# Designing an antibody against a Burkholderiales zinc-ribbon protein

The target, a zinc-ribbon domain containing protein from Burkholderiales: MSTLIDRTKWSDASRRSSGHYDAQATEYEGIRCQCRKCTRSFVFSAEEQKTTYEVEKRFVWYLPKYCKECIDGD

The starting antibody Fv, numbered sequentially along each chain: VH: EVQLLESGGGLVQPGGSLRLSCAASGFTFKYSAMSWVRQAPGKGLEWVSAISQLGGNIYYADSVKGRFTISRDNSKNTLYLQMNSLRAEDTAVYYCAKDEYMLRILDFWGQGTLVTVSS VL: DIVMTQSPDSLAVSLGERATINCKSSQSLYPDYNDDNALAWYQQKPGQPPKLLIYWADLRASGVPDRFSGSGSGTDFTLTISSLQAEDVAVYYCQQSYTRQYTFGQGTKVEIK

Co-folded model of the target and the binder:
């Protein structure tokens, strides 16, 4: 089951952002990313997105650049 | 395998209308944003319009605003472009492209359909 | 709109030699929120649709040979073909995706010398 989007918990900048997530979307969906260190594909999961955008208040255009295995001291 | 098949191009007089279709397969259509990109004969690429996964966000190039309408039918895996008030400068091959929305890249393109606007 | 300017307009290179294409944007493509340059490169062979080669300035798309590489940041970007092959004859376009109003460079035609 996908994780529900609560836009009231986004940062103010994210709520004003045009065109990030589909305005009608109700759920996050995994995003396939490429790690800049090891070049392997990884998924930025719906659960990770909810935490990132709603709890940590990161801007909704943020995407991780490194897979979990390559995150080191940043 | 991702496949995008455009149709509906043809010859039309200035001021006329055409509706382009793009049949999509090989991916979950409703999880992907889509774009139209055009290329006038002998010229470069010009982005025309984009639509988000559920149609909640729609964007147009200034050159087509008010004349073109992008839409999608996710139950038919089909993208549309309604082109009204056509002008000679709209003459181009129109490509349908899969738009990886969060990455903002056009990772797969169709073969294109030719629209010719001429008296 | 963000203007994308490529140089040269055309380029003739001997087989096996290096081809270099430059792209300049009218403003920085380095967004504060992600540290990725919003710049892609496309290849268009005669009679074919464009094909994605490079995105975020330096990431090769799936299936793209390793002789293609991208570099640059901010406003200045480069596509390099380290050893030109006959099948690389094409027009190459850079594209900004910093805004949803995507714009392309005018294209660079690469030919065999």
């Amino acid at each position: 089951m996908s994780t529900l989007i609560d836009r009231t918990k986004w940062s103010d900048a994210s709520r004003r952002s045009s065109g990030h997530y589909d305005a009608q979307a109700t759920e996050y969906e995994g995003i396939r990313c490429q790690c800049r260190k090891c070049t392997r594909s990884f998924v930025f999961s719906a659960e990770e997105q909810k935490t990132t955008y709603e709890v940590e208040k990161r801007f909704v255009w943020y995407l991780p650049k490194y897979c979990k295995e390559c995150i080191d001291g940043d | 395998e991702v496949q995008l098949l455009e149709s509906g191009g043809g010859l039309v007089q200035p001021g006329g209308s055409l509706r382009l279709s793009c049949a999509a397969s090989g991916f979950t259509f409703k999880y992907s944003a889509m774009s139209w990109v055009r290329q006038a004969p002998g010229k470069g690429l010009e982005w025309v319009s984009a639509i988000s996964q559920l149609g909640g966000n729609i964007y147009y190039a200034d050159s087509v605003k008010g004349r073109f309408t992008i839409s999608r039918d996710n139950s038919k895996n089909t993208l549309y472009l309604q082109m009204n008030s056509l002008r000679a400068e709209d003459t181009a091959v129109y490509y349908c492209a899969k738009d990886e929305y969060m990455l903002r890249i056009l990772d797969f393109w169709g073969q294109g359909t030719l629209v010719t606007v001429s008296s | 709109d963000i203007v994308m300017t490529q140089s040269p307009d055309s380029l003739a290179v001997s087989l096996g030699e290096r081809a270099t294409i430059n792209c300049k944007s009218s403003q920085s493509l380095y967004p504060d929120y992600n540290d990725d340059n919003a710049l892609a490169w496309y290849q268009q062979k005669p009679g074919q649709p464009p094909k994605l080669l490079i995105y975020w300035a330096d990431l090769r798309a799936s299936g793209v040979p390793d002789r293609f590489s991208g570099s640059g940041s901010g406003t200045d970007f480069t596509l390099t073909i380290s050893s030109l092959q006959a099948e690389d004859v094409a027009v190459y376009y850079c594209q900004q995706s910093y805004t949803r109003q995507y714009t392309f460079g005018q294209g660079t035609k690469v030919e065999i010398k």

All structures and binding effects described here were predicted by computer, not measured in a laboratory.

## The light-chain loops and heavy CDR-H2

The first candidate combined heavy Arg104Tyr, light Tyr33Arg and light Asp36Arg, and the predicted complex seemed far more loosely bound. Heavy Arg104 and light Tyr33 had rested against target Trp61, while light Asp36 formed salt bridges with target Arg36 and Lys65. The variant could not be placed reliably. Reversing the charge beside those basic residues plausibly caused repulsion, though no change was tested alone.

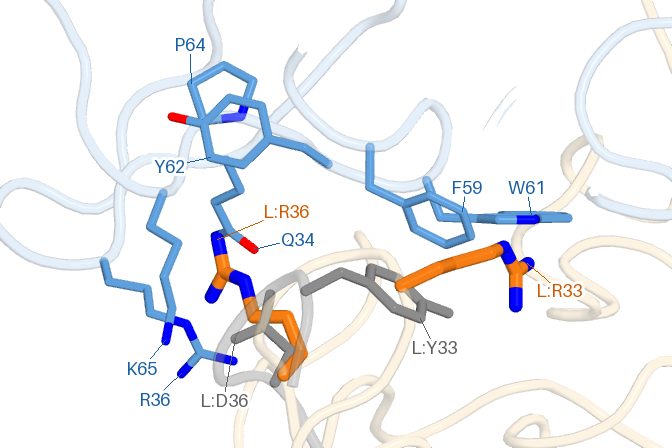
Light Asp36Arg and Tyr33Arg laid onto the earlier pose near target Arg36, Trp61 and Lys65, with old side chains gray, new ones orange and target residues blue. These views use one predicted model apiece and draw its polar contacts as dashes; a bond that most other predictions lack is treated as absent in the text.

For heavy Tyr31His, heavy Ser52Tyr and light Tyr33Val together, the predicted binding outlook was positive. Heavy Ser52 had hydrogen-bonded to target Asp22. The larger tyrosine lay along target Gly19, Tyr21 and Asp22 and bonded to the Gly19 backbone. Heavy His31 kept the contact with target Glu29, and light Val33 kept those with target Phe59 and Trp61. Wider coverage by Tyr52 may explain the gain, but the changes were never separated. This became the baseline, the design that later changes built on.

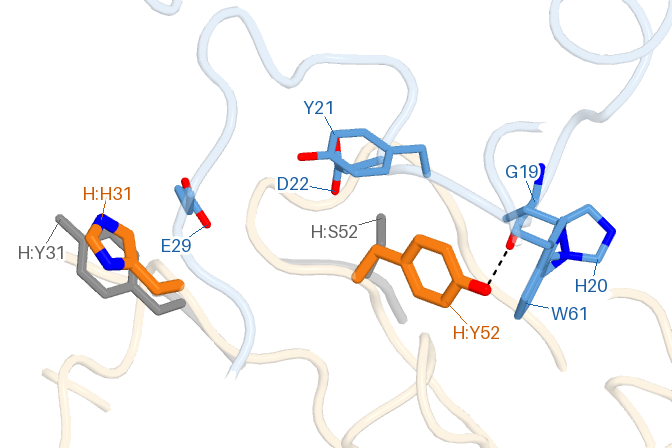
Heavy Ser52Tyr and Tyr31His with target Gly19, Tyr21, Asp22 and Glu29.

In the heavy Gly56Asn variant, predicted binding was far weaker than in the baseline. Gly56 belonged to a run of CDR-H2 residues whose backbone hydrogen-bonded to target Asp22. With asparagine, no dependable pose emerged. This turn may need glycine's flexibility or lack room for a side chain.

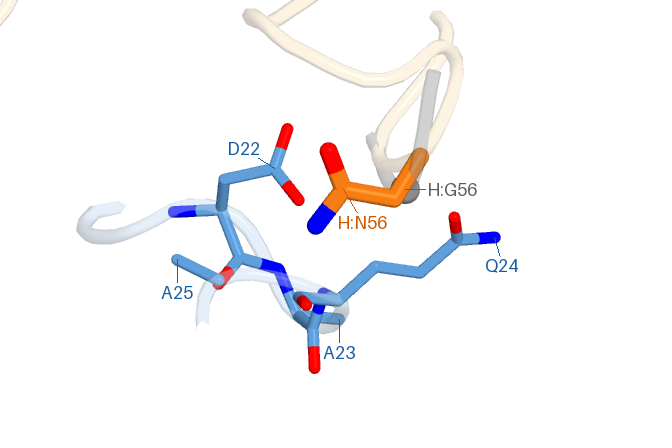
Heavy Gly56Asn laid onto the earlier pose beside target Asp22, Ala23, Gln24 and Ala25.

Heavy Leu54Asn was predicted to make the antibody a less potent binder. Leucine had covered target Asp22, Gln24 and Ala25. Asparagine held on to Asp22 alone, and neighboring heavy Gln53 lost its backbone bond to that residue. A polar side chain seemed a poor replacement for leucine's nonpolar surface, so leucine stayed.

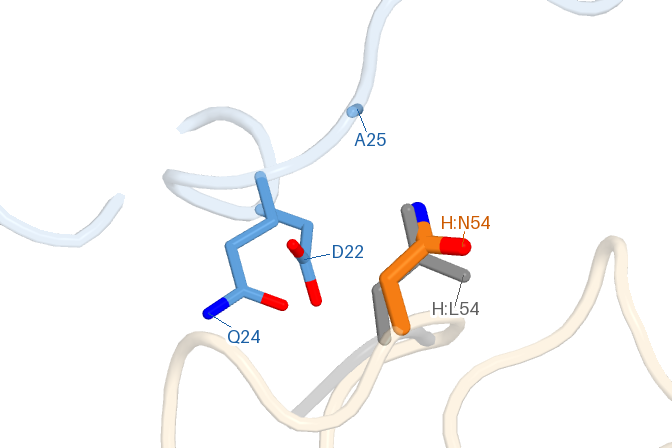
Heavy Leu54Asn with target Asp22, Gln24 and Ala25.

## Heavy CDR-H3 and the target's strands

Relative to the baseline, heavy Met102Lys, heavy Arg104Phe and light Leu59Gly together gave a poorer predicted binder. Heavy Met102 had nestled among target His20, Ile31, Trp61 and Leu63, whereas lysine reached only His20 and Ile31. Heavy Phe104 sat more fully against target Trp61 than arginine had, but light Gly59 gave up leucine's contact with target Gln34. The lost packing may have outweighed the gain, and the set was dropped.

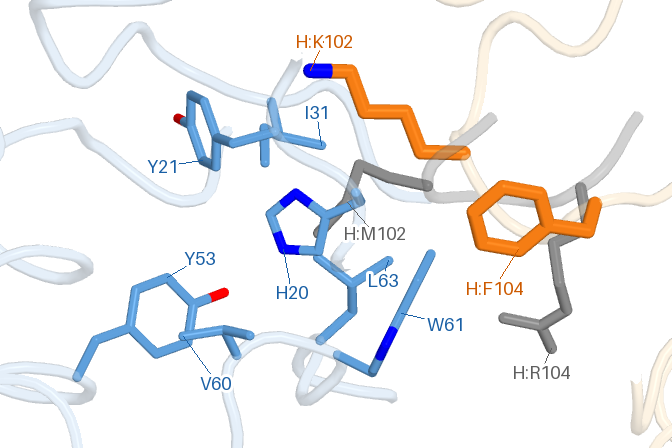
Heavy Met102Lys and Arg104Phe with target His20, Ile31, Trp61 and Leu63.

With heavy Glu100Arg, the modelled complex seemed more tightly bound. The glutamate had made no lasting contact, while arginine hydrogen-bonded to the backbone of target Arg32, in a strand. Arginine is longer and can donate hydrogen bonds, which probably let it use a backbone carbonyl that glutamate could not. The change joined the baseline.

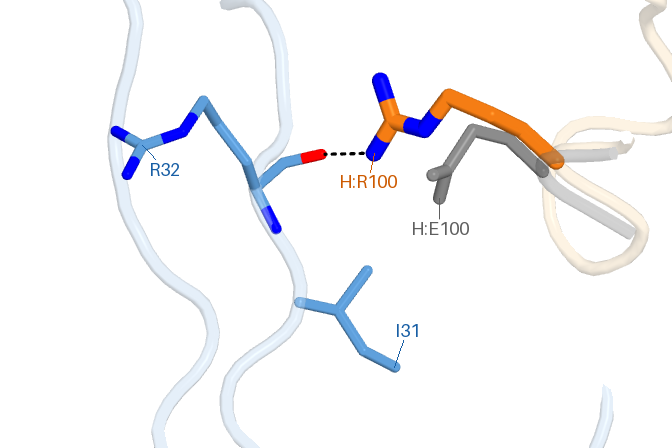
Heavy Glu100Arg with target Ile31 and Arg32.

## The target loop around Asp22

For heavy Tyr52Ser, Leu54Asn and Tyr101Phe together, the predicted binding outlook was strongly negative. Heavy Tyr52 had lain against target Tyr21 and Asp22, with heavy Leu54 farther along the same loop. Heavy Tyr101 had touched target His20 and Trp61 and bonded to the Tyr21 backbone. No convincing pose remained, perhaps because several holds on one loop were disturbed at once.

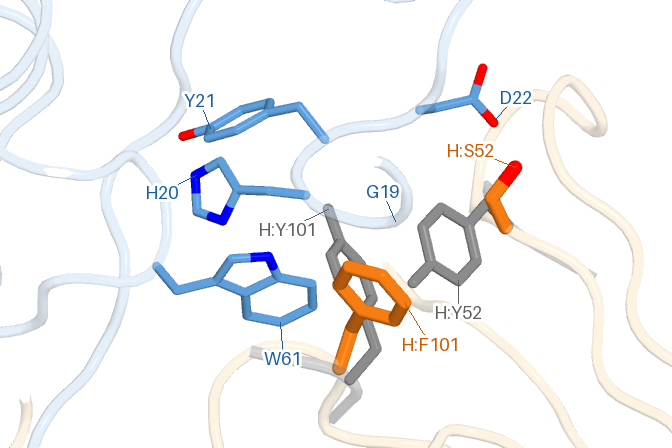
Heavy Tyr101Phe and Tyr52Ser laid onto the earlier pose near target His20, Tyr21, Asp22 and Trp61.

In the heavy Leu54Ser variant, computed binding was much weaker than in the baseline, and the antibody's placement became uncertain. Serine is small and polar, so it presumably could not replace leucine's cover over target Asp22, Gln24 and Ala25.

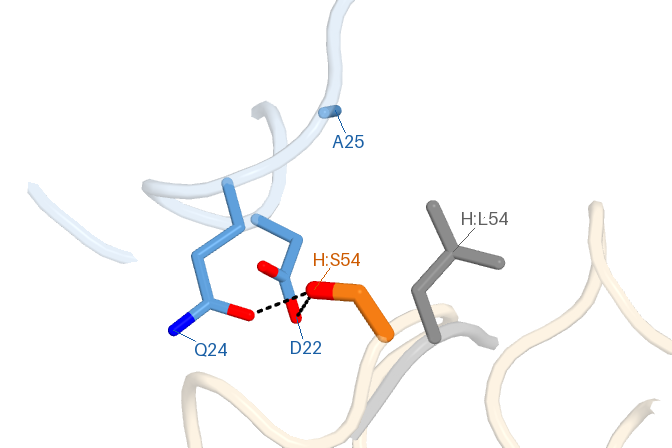
Heavy Leu54Ser with target Asp22, Gln24 and Ala25.

Heavy Leu54Glu was predicted to leave the antibody far less potent at binding. It adopted a different pose, with the glutamate forming a salt bridge to target Arg32 in place of leucine's loop contacts. A negative charge beside target Asp22 probably disfavored the original arrangement. None of these candidates was kept.

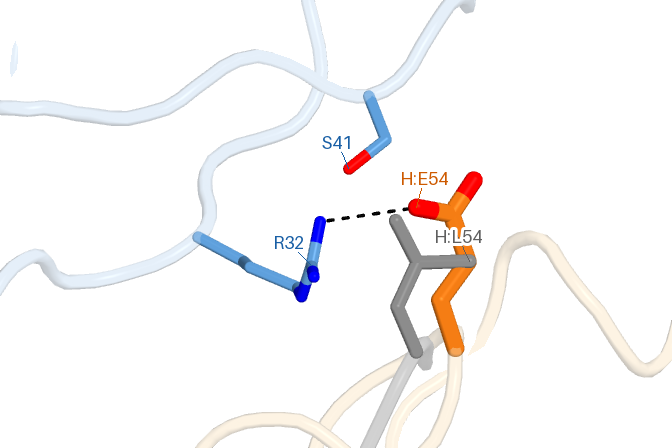
Heavy Leu54Glu with target Arg32 and Ser41, the old binder laid onto the new pose.

## The pocket between His20 and Leu63

Relative to the baseline, heavy Met102Arg produced a far better predicted binder. Arginine preserved methionine's packing against target His20, Ile31 and Leu63 and added Tyr21. It also hydrogen-bonded to the backbones of target His20 and Val60 and to the side chains of Tyr21 and Tyr53. Heavy Tyr101 lost touch with target Trp61, but the change was carried forward.

The pocket seemed to suit a long stem ending in a broad group of hydrogen-bond donors. Lysine had made no such bonds here, albeit alongside other changes, so positive charge alone was probably not enough.

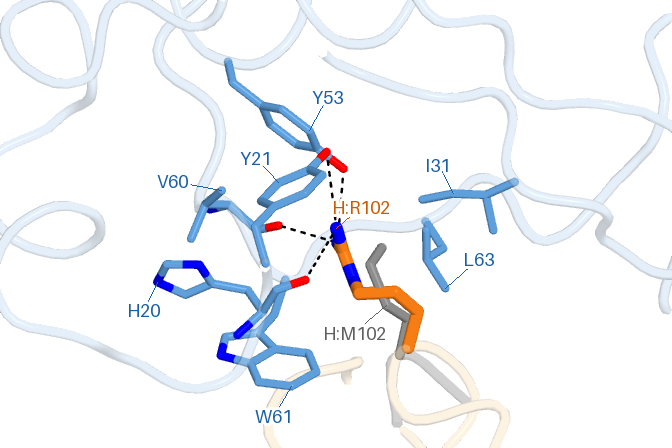
Heavy Met102Arg with target His20, Tyr21, Ile31, Tyr53, Val60 and Leu63.

## The CDR-H2 turn and the edges of the interface

With heavy Leu54Asn, light Pro31Phe and light Arg100Ser, the predicted complex seemed more loosely bound. Neither light residue had made steady contact before. Now light Phe31 met target Trp61, and light Ser100 grazed target Gly19. Heavy Asn54 added a side-chain bond to target Asp22 but lost Ala25, while heavy Gly55 and Gly56 lost their backbone bonds to Asp22. The baseline stayed.

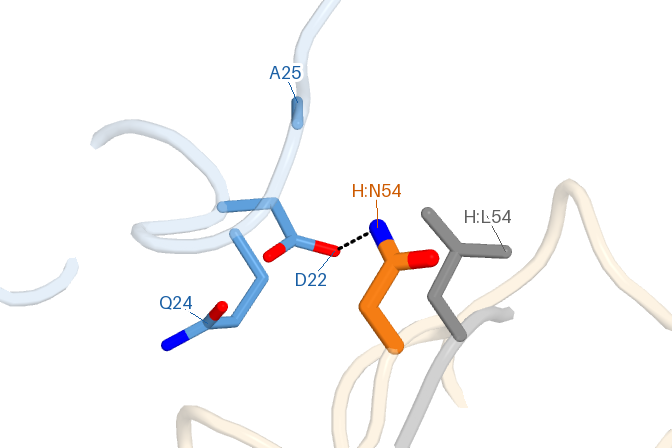
Heavy Leu54Asn with target Asp22, Gln24 and Ala25.

For heavy Leu54Asn alone on this baseline, the predicted binding outlook was negative. Asparagine again bonded to target Asp22 and lost Ala25. Heavy Gly55 let go of Asp22 and heavy Arg102 of target His20, although CDR-H3 gained contacts elsewhere. The extra hydrogen bond apparently did not repay the lost packing, and this change could by itself account for the previous candidate's decline.

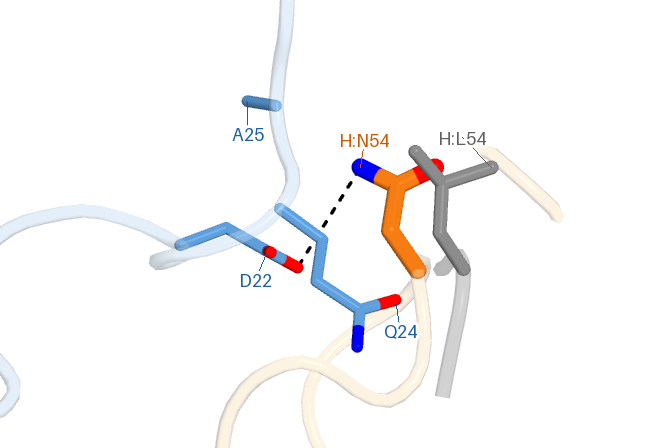
Heavy Leu54Asn as a single change, with target Asp22, Gln24 and Ala25.

In the light Pro31Phe variant, predicted binding was about as strong as in the baseline. Neither residue touched the target steadily, so the ring's earlier contact with target Trp61 did not recur. Nearby light residues gained contact with target Phe59 and Tyr62, while light Asp36 lost its salt bridge to target Lys65. These shifts may have offset one another, and proline stayed.

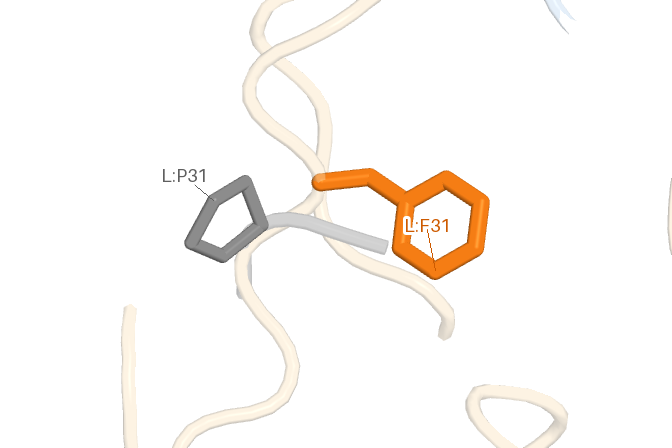
Light Pro31Phe, with no target residue close enough to be drawn.

Light Gln101Leu was predicted to leave the antibody about equally potent at binding. Neither side chain at this CDR-L3 position engaged the target steadily, which likely explains the indifference. Glutamine was retained.

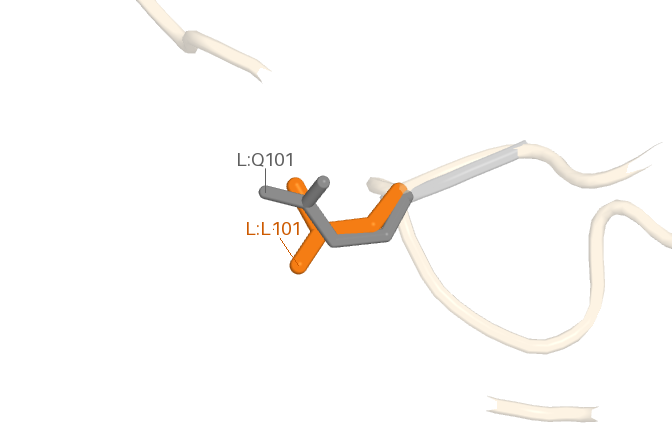
Light Gln101Leu, with no target residue close enough to be drawn.

Relative to the baseline, heavy His31Lys gave a roughly equivalent predicted binder. Lysine leaned against target Glu29 as histidine had, with no salt bridge appearing despite the opposite charges. Histidine stayed.

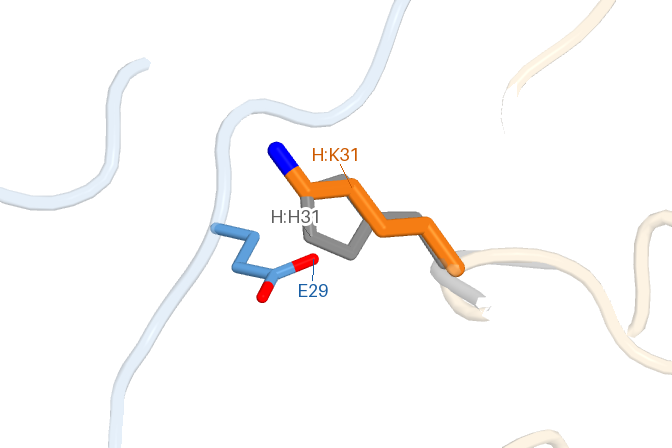
Heavy His31Lys with target Glu29.

## The whole interface

The best design carried heavy Tyr31His, Ser52Tyr, Glu100Arg and Met102Arg, plus light Tyr33Val. It had a confidently modelled interface and was predicted to bind far better than the starting antibody.

Its sequence: VH: EVQLLESGGGLVQPGGSLRLSCAASGFTFKHSAMSWVRQAPGKGLEWVSAIYQLGGNIYYADSVKGRFTISRDNSKNTLYLQMNSLRAEDTAVYYCAKDRYRLRILDFWGQGTLVTVSS VL: DIVMTQSPDSLAVSLGERATINCKSSQSLYPDVNDDNALAWYQQKPGQPPKLLIYWADLRASGVPDRFSGSGSGTDFTLTISSLQAEDVAVYYCQQSYTRQYTFGQGTKVEIK

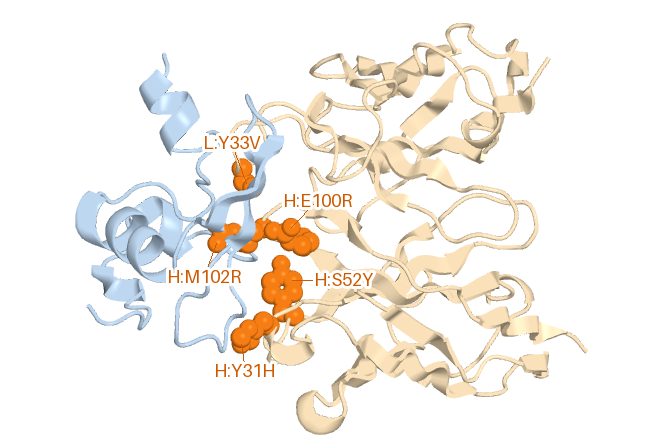
The whole final complex, target pale blue and binder pale orange, with side chains that differ from the start as orange spheres.

The predictions favor arginine at heavy 102, filling the pocket between target His20, Ile31 and Leu63 while bonding to its polar groups. They also favor arginine at heavy 100, reaching the backbone of target Arg32.

Around target Asp22, they favor an intact CDR-H2 turn, with nonpolar leucine at heavy 54 and glycine at heavy 56. Tyrosines at heavy 52 and 101 belong to the preferred design too, though neither was tested alone. On the light chain, that design pairs Asp36 and Asp58 with the basic patch formed by target Arg36 and Lys65. Heavy 31, light 31 and light 101 appear more tolerant.

The predictions argue against polar or acidic replacements at heavy 54, a side chain at heavy 56 and, less certainly, positive charge facing the target's basic patch.